# Editing a minibinder against an isopropylmalate dehydrogenase-like domain

The target was an isopropylmalate dehydrogenase-like domain-containing protein.

Target sequence: MSKIKAGPVVDVLGDEMTRIIWDLIKNKLVLPLLDIKLHTYDLGIEYRDKTEDQVTIDCANAIKKYNVAIKCATITPDEKRVEEFKLKKMW

Starting minibinder: GRRRLRRVATFRFNGKTIEIITRDPDDPNAARILRRLREFERDRKDDVLREIRRIVPDASLEVVLYDER

The predicted pose of the binder on its target:
């Protein structure tokens, strides 16, 4: 089974729990199927604070440049973070 | 106006959602990804889910593809 060359994709990392799920999907599903180049941006609360939201701006610019992105968009009720807030700030 | 993000595909894994999105549904990269994911859903999903279940025994995986044609 051959991979399909798909070109660059922006990889938007969310909070720690969503990141764990994304790593599993990425390593077991996405990367074995696609020959893609991931440009990863950490939009977790801690890294956004550390960079004073510069990473959010860089991620938005990368999406304008590369057009395709992958993000983990789900927040369970037990998580204490608001994924929608991060995504709305990007757009 | 501004271009809105369009969904190419959604993976629902145990209630968590991973989205593949694009600013341009006509982008060749998005089209290639969609085509491969159709093949994956048809041919490989059960095998991949079996492998994932070795790590997360109660894993469930749903794939939704957004073909706007």
């Amino acid at each position: 089974m051959s991979k399909i060359k798909a070109g660059p994709v922006v990889d938007v990392l969310g909070d720690e729990m969503t990141r764990i799920i994304w790593d599993l999907i990425k390593n077991k599903l996405v990367l074995p199927l696609l020959d893609i180049k991931l440009h990863t941006y950490d939009l977790g609360i801690e890294y956004r604070d550390k960079t004073e939201d510069q990473v959010t701006i860089d991620c938005a610019n990368a999406i304008k440049k590369y057009n395709v992105a992958i993000k983990c968009a789900t927040i369970t009720p037990d998580e204490k973070r608001v994924e929608e807030f991060k995504l709305k700030k990007m757009w | 106006g501004r271009r809105r993000l369009r969904r190419v595909a959604t993976f629902r894994f145990n209630g968590k959602t991973i989205e593949i999105i694009t600013r341009d549904p006509d982008d060749p990269n998005a089209a290639r990804i969609l085509r491969r994911l159709r093949e994956f859903e048809r041919d490989r999903k059960d095998d991949v889910l079996r492998e994932i279940r070795r790590i997360v025994p109660d894993a469930s995986l749903e794939v939704v593809l957004y073909d706007e044609r």

All structures and outcomes here were predicted by computer rather than measured, and real binding may differ.

## The second strand and the loop after it

The first design combined the binder edits I20V, R23P and I52L. I20 lay against target I70, and I52 against target L24. R23 rested on target I63 and K64 and hydrogen-bonded to the backbone of target K64 and N67. Predicted affinity showed no real departure from the start. V20 only grazed the target, L52 moved to target L29, and the binder shifted. P23 lost the hydrogen bonds, but new contacts, including binder D27 on target N67, may have compensated.

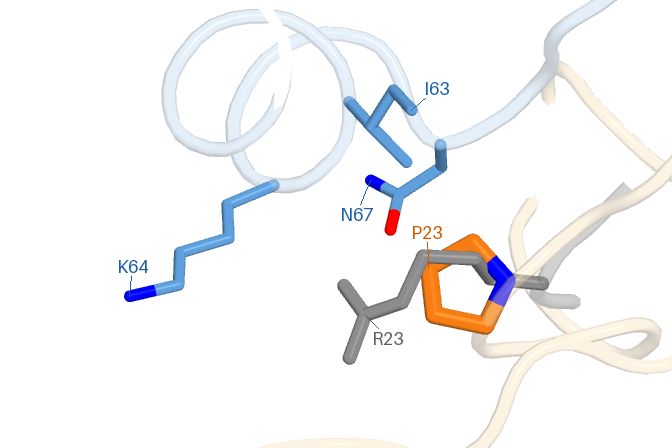
R23P beside target I63, K64 and N67, with the old side chain gray, the new one orange and target residues blue. Each close-up shows one of several predicted models, with close polar atoms joined by dashes; the text counts only contacts that most of the models share.

The next design changed the same loop arginine alone, with R23N. It seemed that the variant bound about as strongly as the start in the model. N23 kept the backbone pairing with target N67 and bonded to the backbone of target I63, suggesting that arginine's long side chain was dispensable.

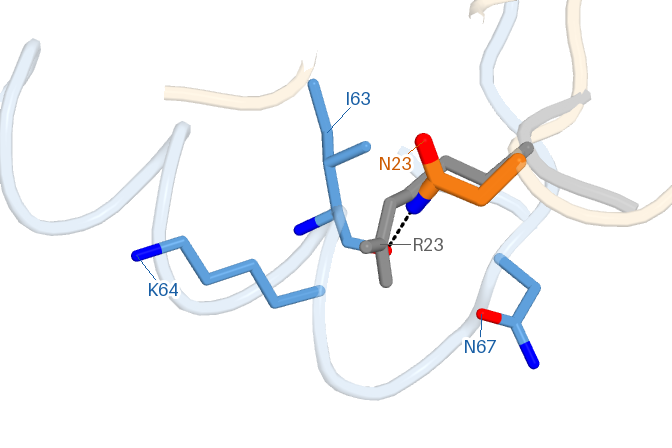
R23N beside target I63, K64 and N67.

K16E, T17E and I52L came together. Binder K16 had touched target I21, T17 had paired with the backbone of target A73, and I52 had met target L24. The edits appeared to leave predicted affinity where it was. E16 added a salt bridge to target R81, E17 kept the pairing, and L52 leaned on target K28. Salt bridges often pay little because their charges must shed water, which may have applied here.

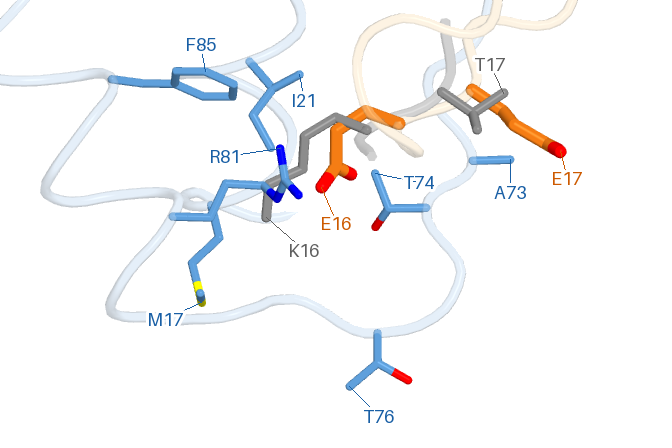
K16E and T17E near target I21, A73, T74 and R81.

Another design made F13L, R23Y and R36Y. Binder F13 had covered target I21 and I25, R23 target I63 and K64, and R36 target I4 and L34. Computed affinity stayed level with the start. L13 lost target I25, but both tyrosines preserved the packing, so an aromatic ring could apparently stand in for arginine's carbon chain.

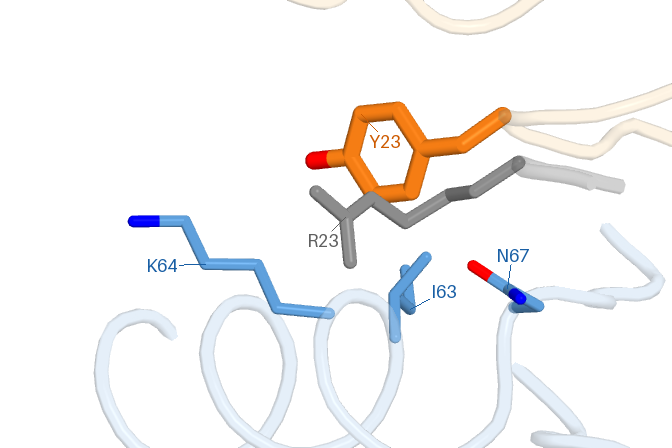
R23Y beside target I63, K64 and N67.

T22W replaced a threonine at the end of the binder's second strand that hydrogen-bonded to the backbone of target N67. The variant was predicted to bind less strongly than the start. The model could not place it reliably, leaving no contacts to interpret. Tryptophan may simply have been too bulky so close to the target's backbone.

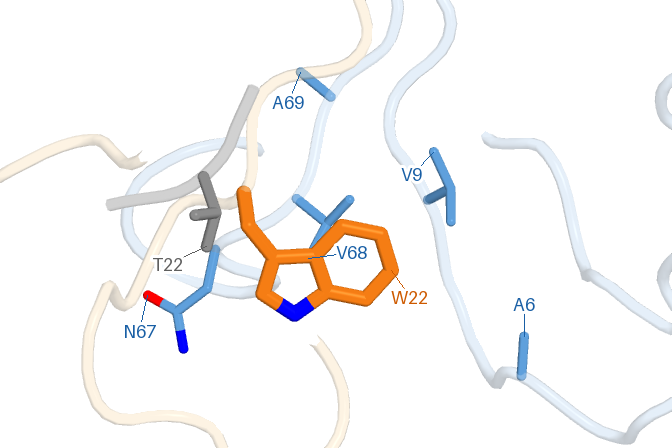
T22W laid onto the earlier design's pose, near target A6, V9, N67, V68 and A69.

E19D, R44H and L61I followed. Binder E19 met target K71 through backbone pairing, packing and a salt bridge, while R44 and L61 had no lasting target contact. These edits seemed to leave expected affinity unchanged. The shorter D19 kept only the pairing, H44 reached target L33, and I61 stayed off the interface. Either the salt bridge mattered little or the new packing offset its loss.

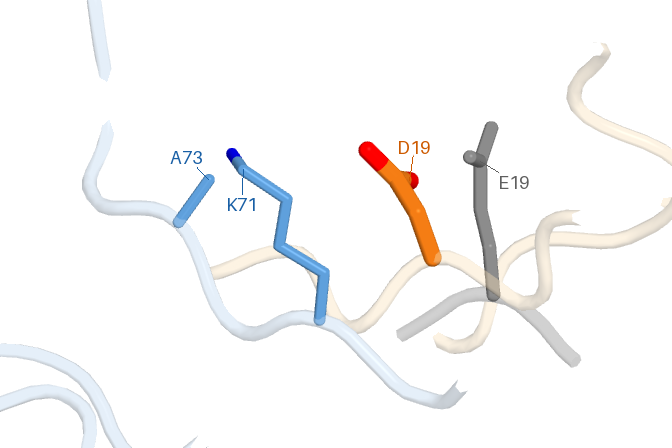
E19D beside target K71 and A73.

## The far end of the helix

I55V shortened a binder helix residue that only brushed target L24. Predicted affinity did not noticeably move. V55 made no lasting contact, and binder E51 gained a salt bridge to target K28. There was probably little to lose at so marginal a position.

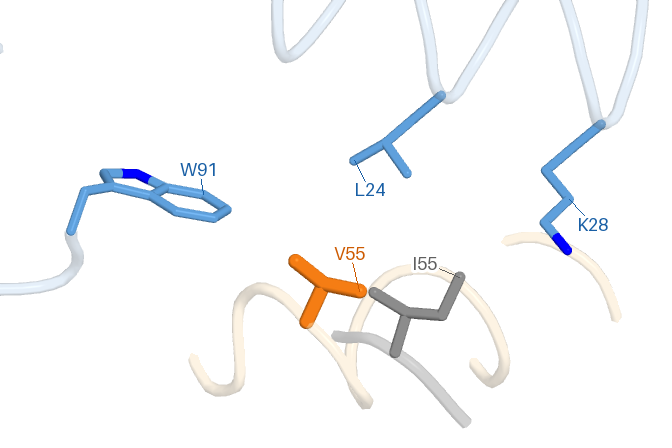
I55V with target L24, K28 and W91.

R44Y put a ring where the binder's arginine had no regular target partner. It seemed that this variant bound about as strongly as the start in the prediction. Y44 merely skimmed target M1, presumably burying too little surface to matter.

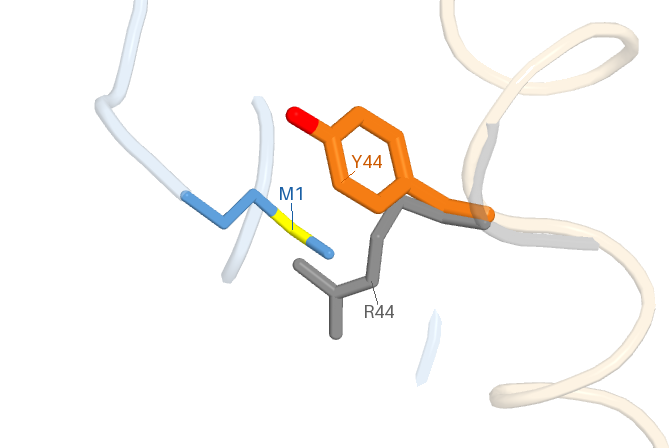
R44Y near target M1.

## Along the strand and the helix

I18L altered a binder strand residue nestled against target W22 and C72. The edit appeared to leave modelled affinity where it was. L18 kept both partners and added target I25 and I70, suggesting that this hydrophobic patch accepted either shape. The start remained the best design so far.

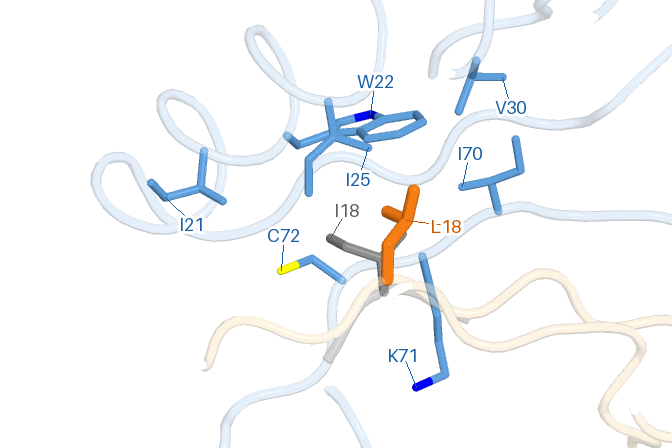
I18L among target W22, I25, I70 and C72.

The next design carried T17S, D43E and D58G. Binder T17 paired with the backbone of target A73, whereas D43 in the helix and D58 in a loop had no stable target contact. Predicted affinity showed a large improvement, and this became the best design so far, with all three edits carried forward.

S17 kept the pairing, the longer E43 reached target M1, and G58 stayed off the target. Binder F11 also gained target V30, though some contacts elsewhere were lost. Extra reach or a more flexible loop might have helped the binder settle, but these modest changes did not explain so large a gain, and no edit could be credited alone.

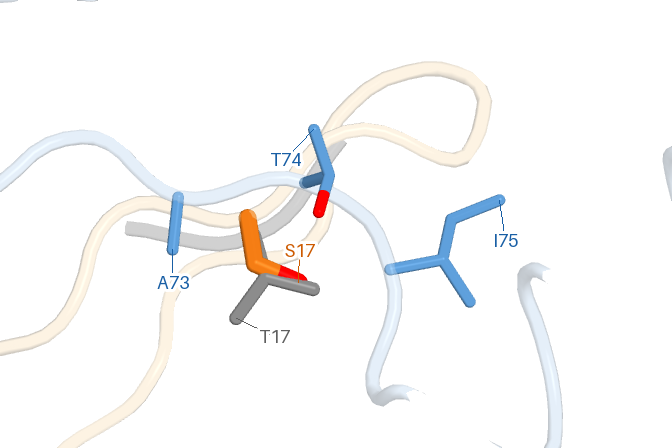
T17S beside target A73, T74 and I75.

I33V, F40L and I55L then changed the binder's helix. I33 had rested on target L34, F40 had covered target L29 and L33, and I55 had grazed target L24 and K28. The variant was predicted to bind far less strongly than the best design so far. L40 kept its partners and L55 settled on target L24, but V33 lost target L34. On the binder's first strand, F11 lost target L29 and V30, and F13 lost target L24. Smaller side chains may have loosened a shared hydrophobic cluster, although the edits were not tested separately.

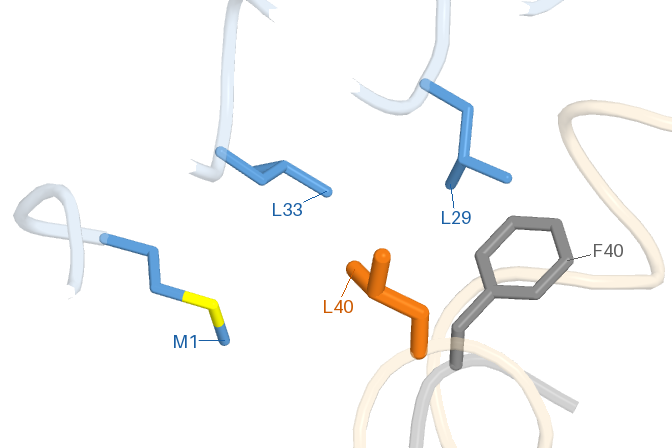
F40L with target M1, L29 and L33.

## Around the two chains' N-terminal ends

N29T changed the beginning of the binder's helix, where asparagine touched target G7 and hydrogen-bonded to the backbone of target G7 and P8. The edit appeared to leave predicted affinity higher, and it joined the best design so far. T29 bonded to the backbone of target A6 and lay against target A6 and G7. Binder R32 also gained a bond to target A6, and binder D27 reached target V68. Threonine's hydroxyl and methyl groups probably suited this stretch of small residues, offering a hydrogen bond and packing at short range.

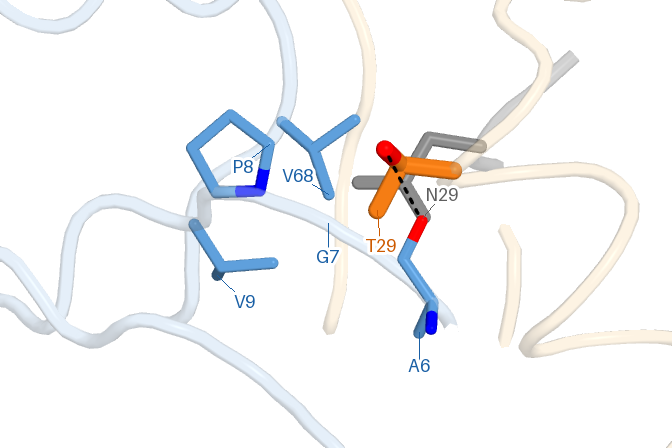
N29T beside target A6, G7, P8 and V68.

R3Q removed a charge near the binder's N-terminus, where R3 had no persistent target contact. Computed affinity matched the best design so far. Q3 found no partner either, which likely explained the indifference.

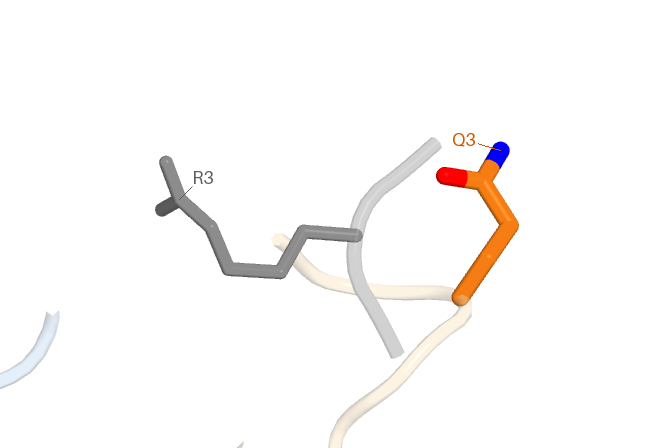
R3Q, with the old binder laid onto the new pose and no target residue close enough to draw.

## The helix face and the neighbouring strand

E51Q neutralized a binder helix residue in light contact with target K28. It seemed that the variant bound about as strongly in the model as the best design so far. Q51 brushed the same lysine, so the charge had probably contributed little.

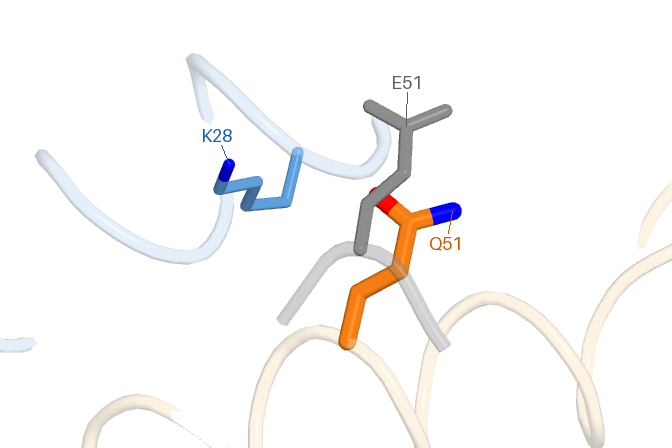
E51Q near target K28.

I21L, R36V and E51D were tried together. Binder I21 paired with the backbone of target A69 and lay against target A69 and K71, while E51 grazed target K28. Binder R36 now bonded to the backbone of target S2 and L33 and stretched across target I4, L33 and L34. The edits appeared to leave expected affinity lower.

V36 lost those hydrogen bonds and target I4. L21 kept its pairing but lost the packing on target A69, and D51 gained a salt bridge to target K28. Valine's short reach was a plausible cause, though the other edits could have contributed.

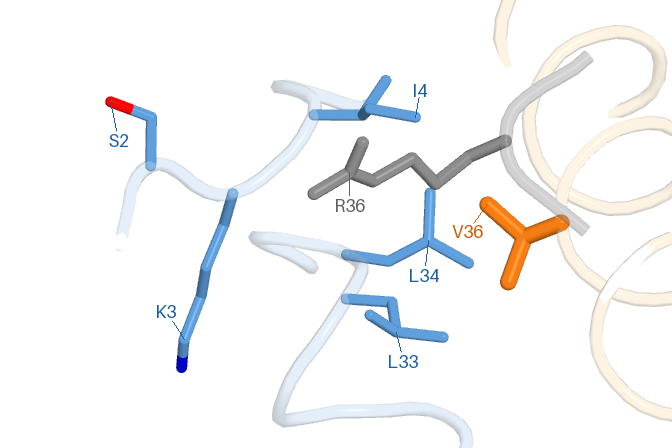
R36V with target S2, I4, L33 and L34.

R44G removed a binder side chain that by now rested on target M1 and L33. Predicted affinity showed no real departure from the best design so far. G44 only skimmed target M1, while binder I20 and T22 gained contacts along the strand. As the histidine and tyrosine variants had suggested, this position seemed undemanding.

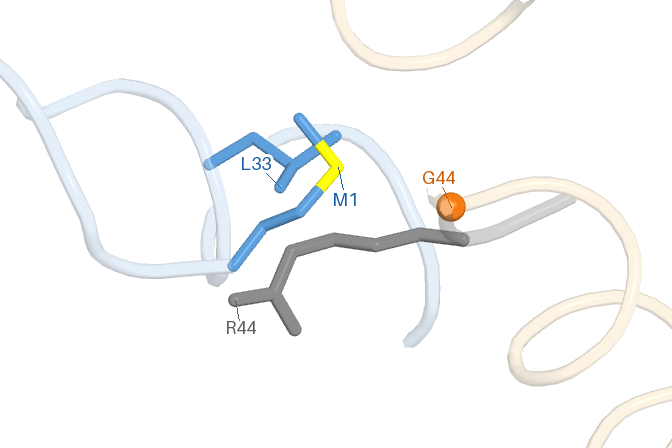
R44G near target M1 and L33.

Another design combined I18M, R23L and R32E. Binder I18 touched target I21, W22 and C72. R23 packed against target I63, K64 and N67, hydrogen-bonding to the latter two, and R32 bonded to the backbone of target A6. This variant was expected to bind far less strongly than the best design so far.

M18 kept its partners and added target I25, while L23's hydrogen bonding shrank to the backbone pairing with target N67. Both E32 and binder T29 lost their bonds to target A6. Glutamate cannot donate a hydrogen bond to a backbone carbonyl, and position 23 had tolerated other residues, making R32E a reasonable but unproven suspect.

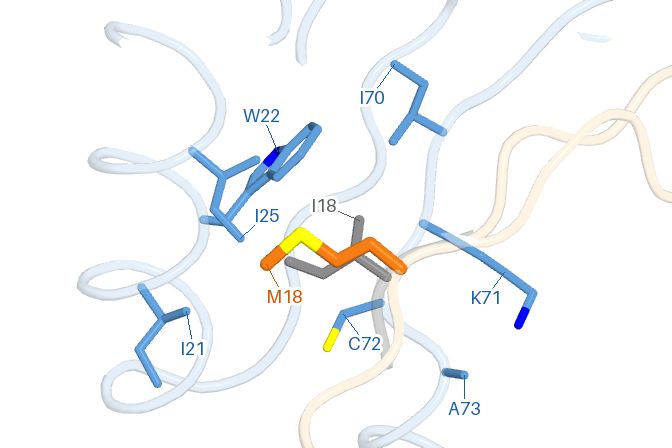
I18M among target I21, W22, I25 and C72.

R3G, I20V and R36A came next. Binder R3 had no lasting partner, I20 lightly touched target V68, A69 and I70, and R36 held the backbone of target S2 and L33. These edits seemed to leave computed affinity lower. G3 stayed off the target and V20 packed against target I70. A36 still touched target I4, L33 and L34 but lost the hydrogen bonds.

That loss, shared with R36V, may have mattered. R36Y had been tolerated, but it kept a large side chain and was made in the starting design, which lacked those bonds. No design changed position 36 alone.

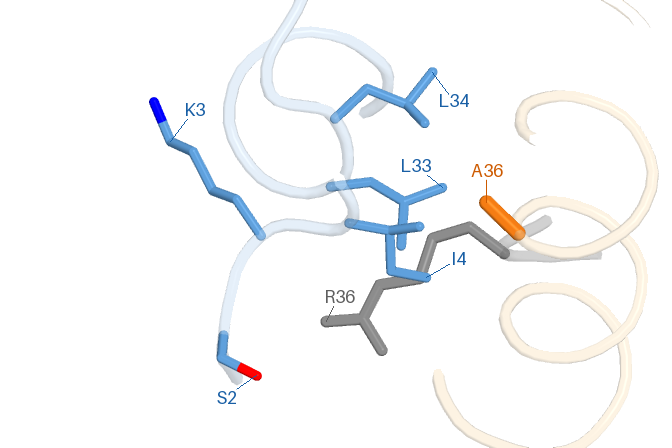
R36A with target S2, I4, L33 and L34.

## The whole interface

The best design overall carried T17S, N29T, D43E and D58G. It was predicted to bind far more strongly than the start, with a confidently modelled interface.

Final sequence: GRRRLRRVATFRFNGKSIEIITRDPDDPTAARILRRLREFERERKDDVLREIRRIVPGASLEVVLYDER

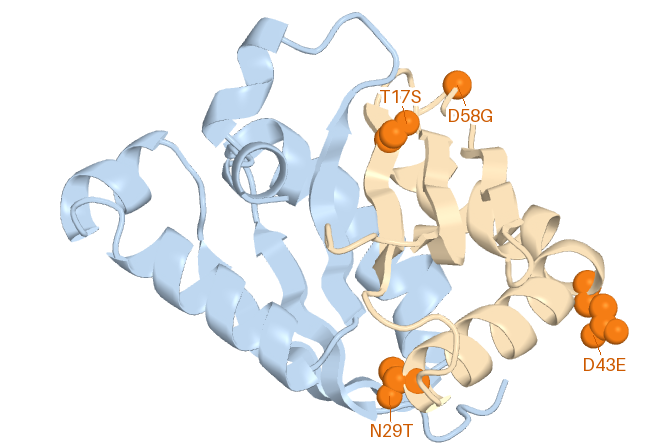
The final complex, with the target pale blue, the binder pale orange and side chains that differ from the start as orange spheres.

The predictions favored a binder whose backbone at positions 17, 19, 21 and 23 paired with target A73, K71, A69 and N67. Beside that strand they favored hydrophobic side chains: binder F11, F13 and I18 over the target patch from I21 to V30, and binder I33 and F40 against target L29, L33 and L34. Along the target's N-terminal stretch, they preferred threonine to asparagine at binder position 29, and probably long hydrogen-bond donors such as arginine at 32 and 36. Binder S17, E43 and G58 were favored as a set.

Binder positions 23 and 44 accepted varied side chains, and designs that added salt bridges showed no predicted gain. The predictions argued against tryptophan at binder position 22. Less certainly, since those edits came in groups, they also argued against shrinking binder I33 and F40 together, a negative charge at 32, and a short side chain at 36.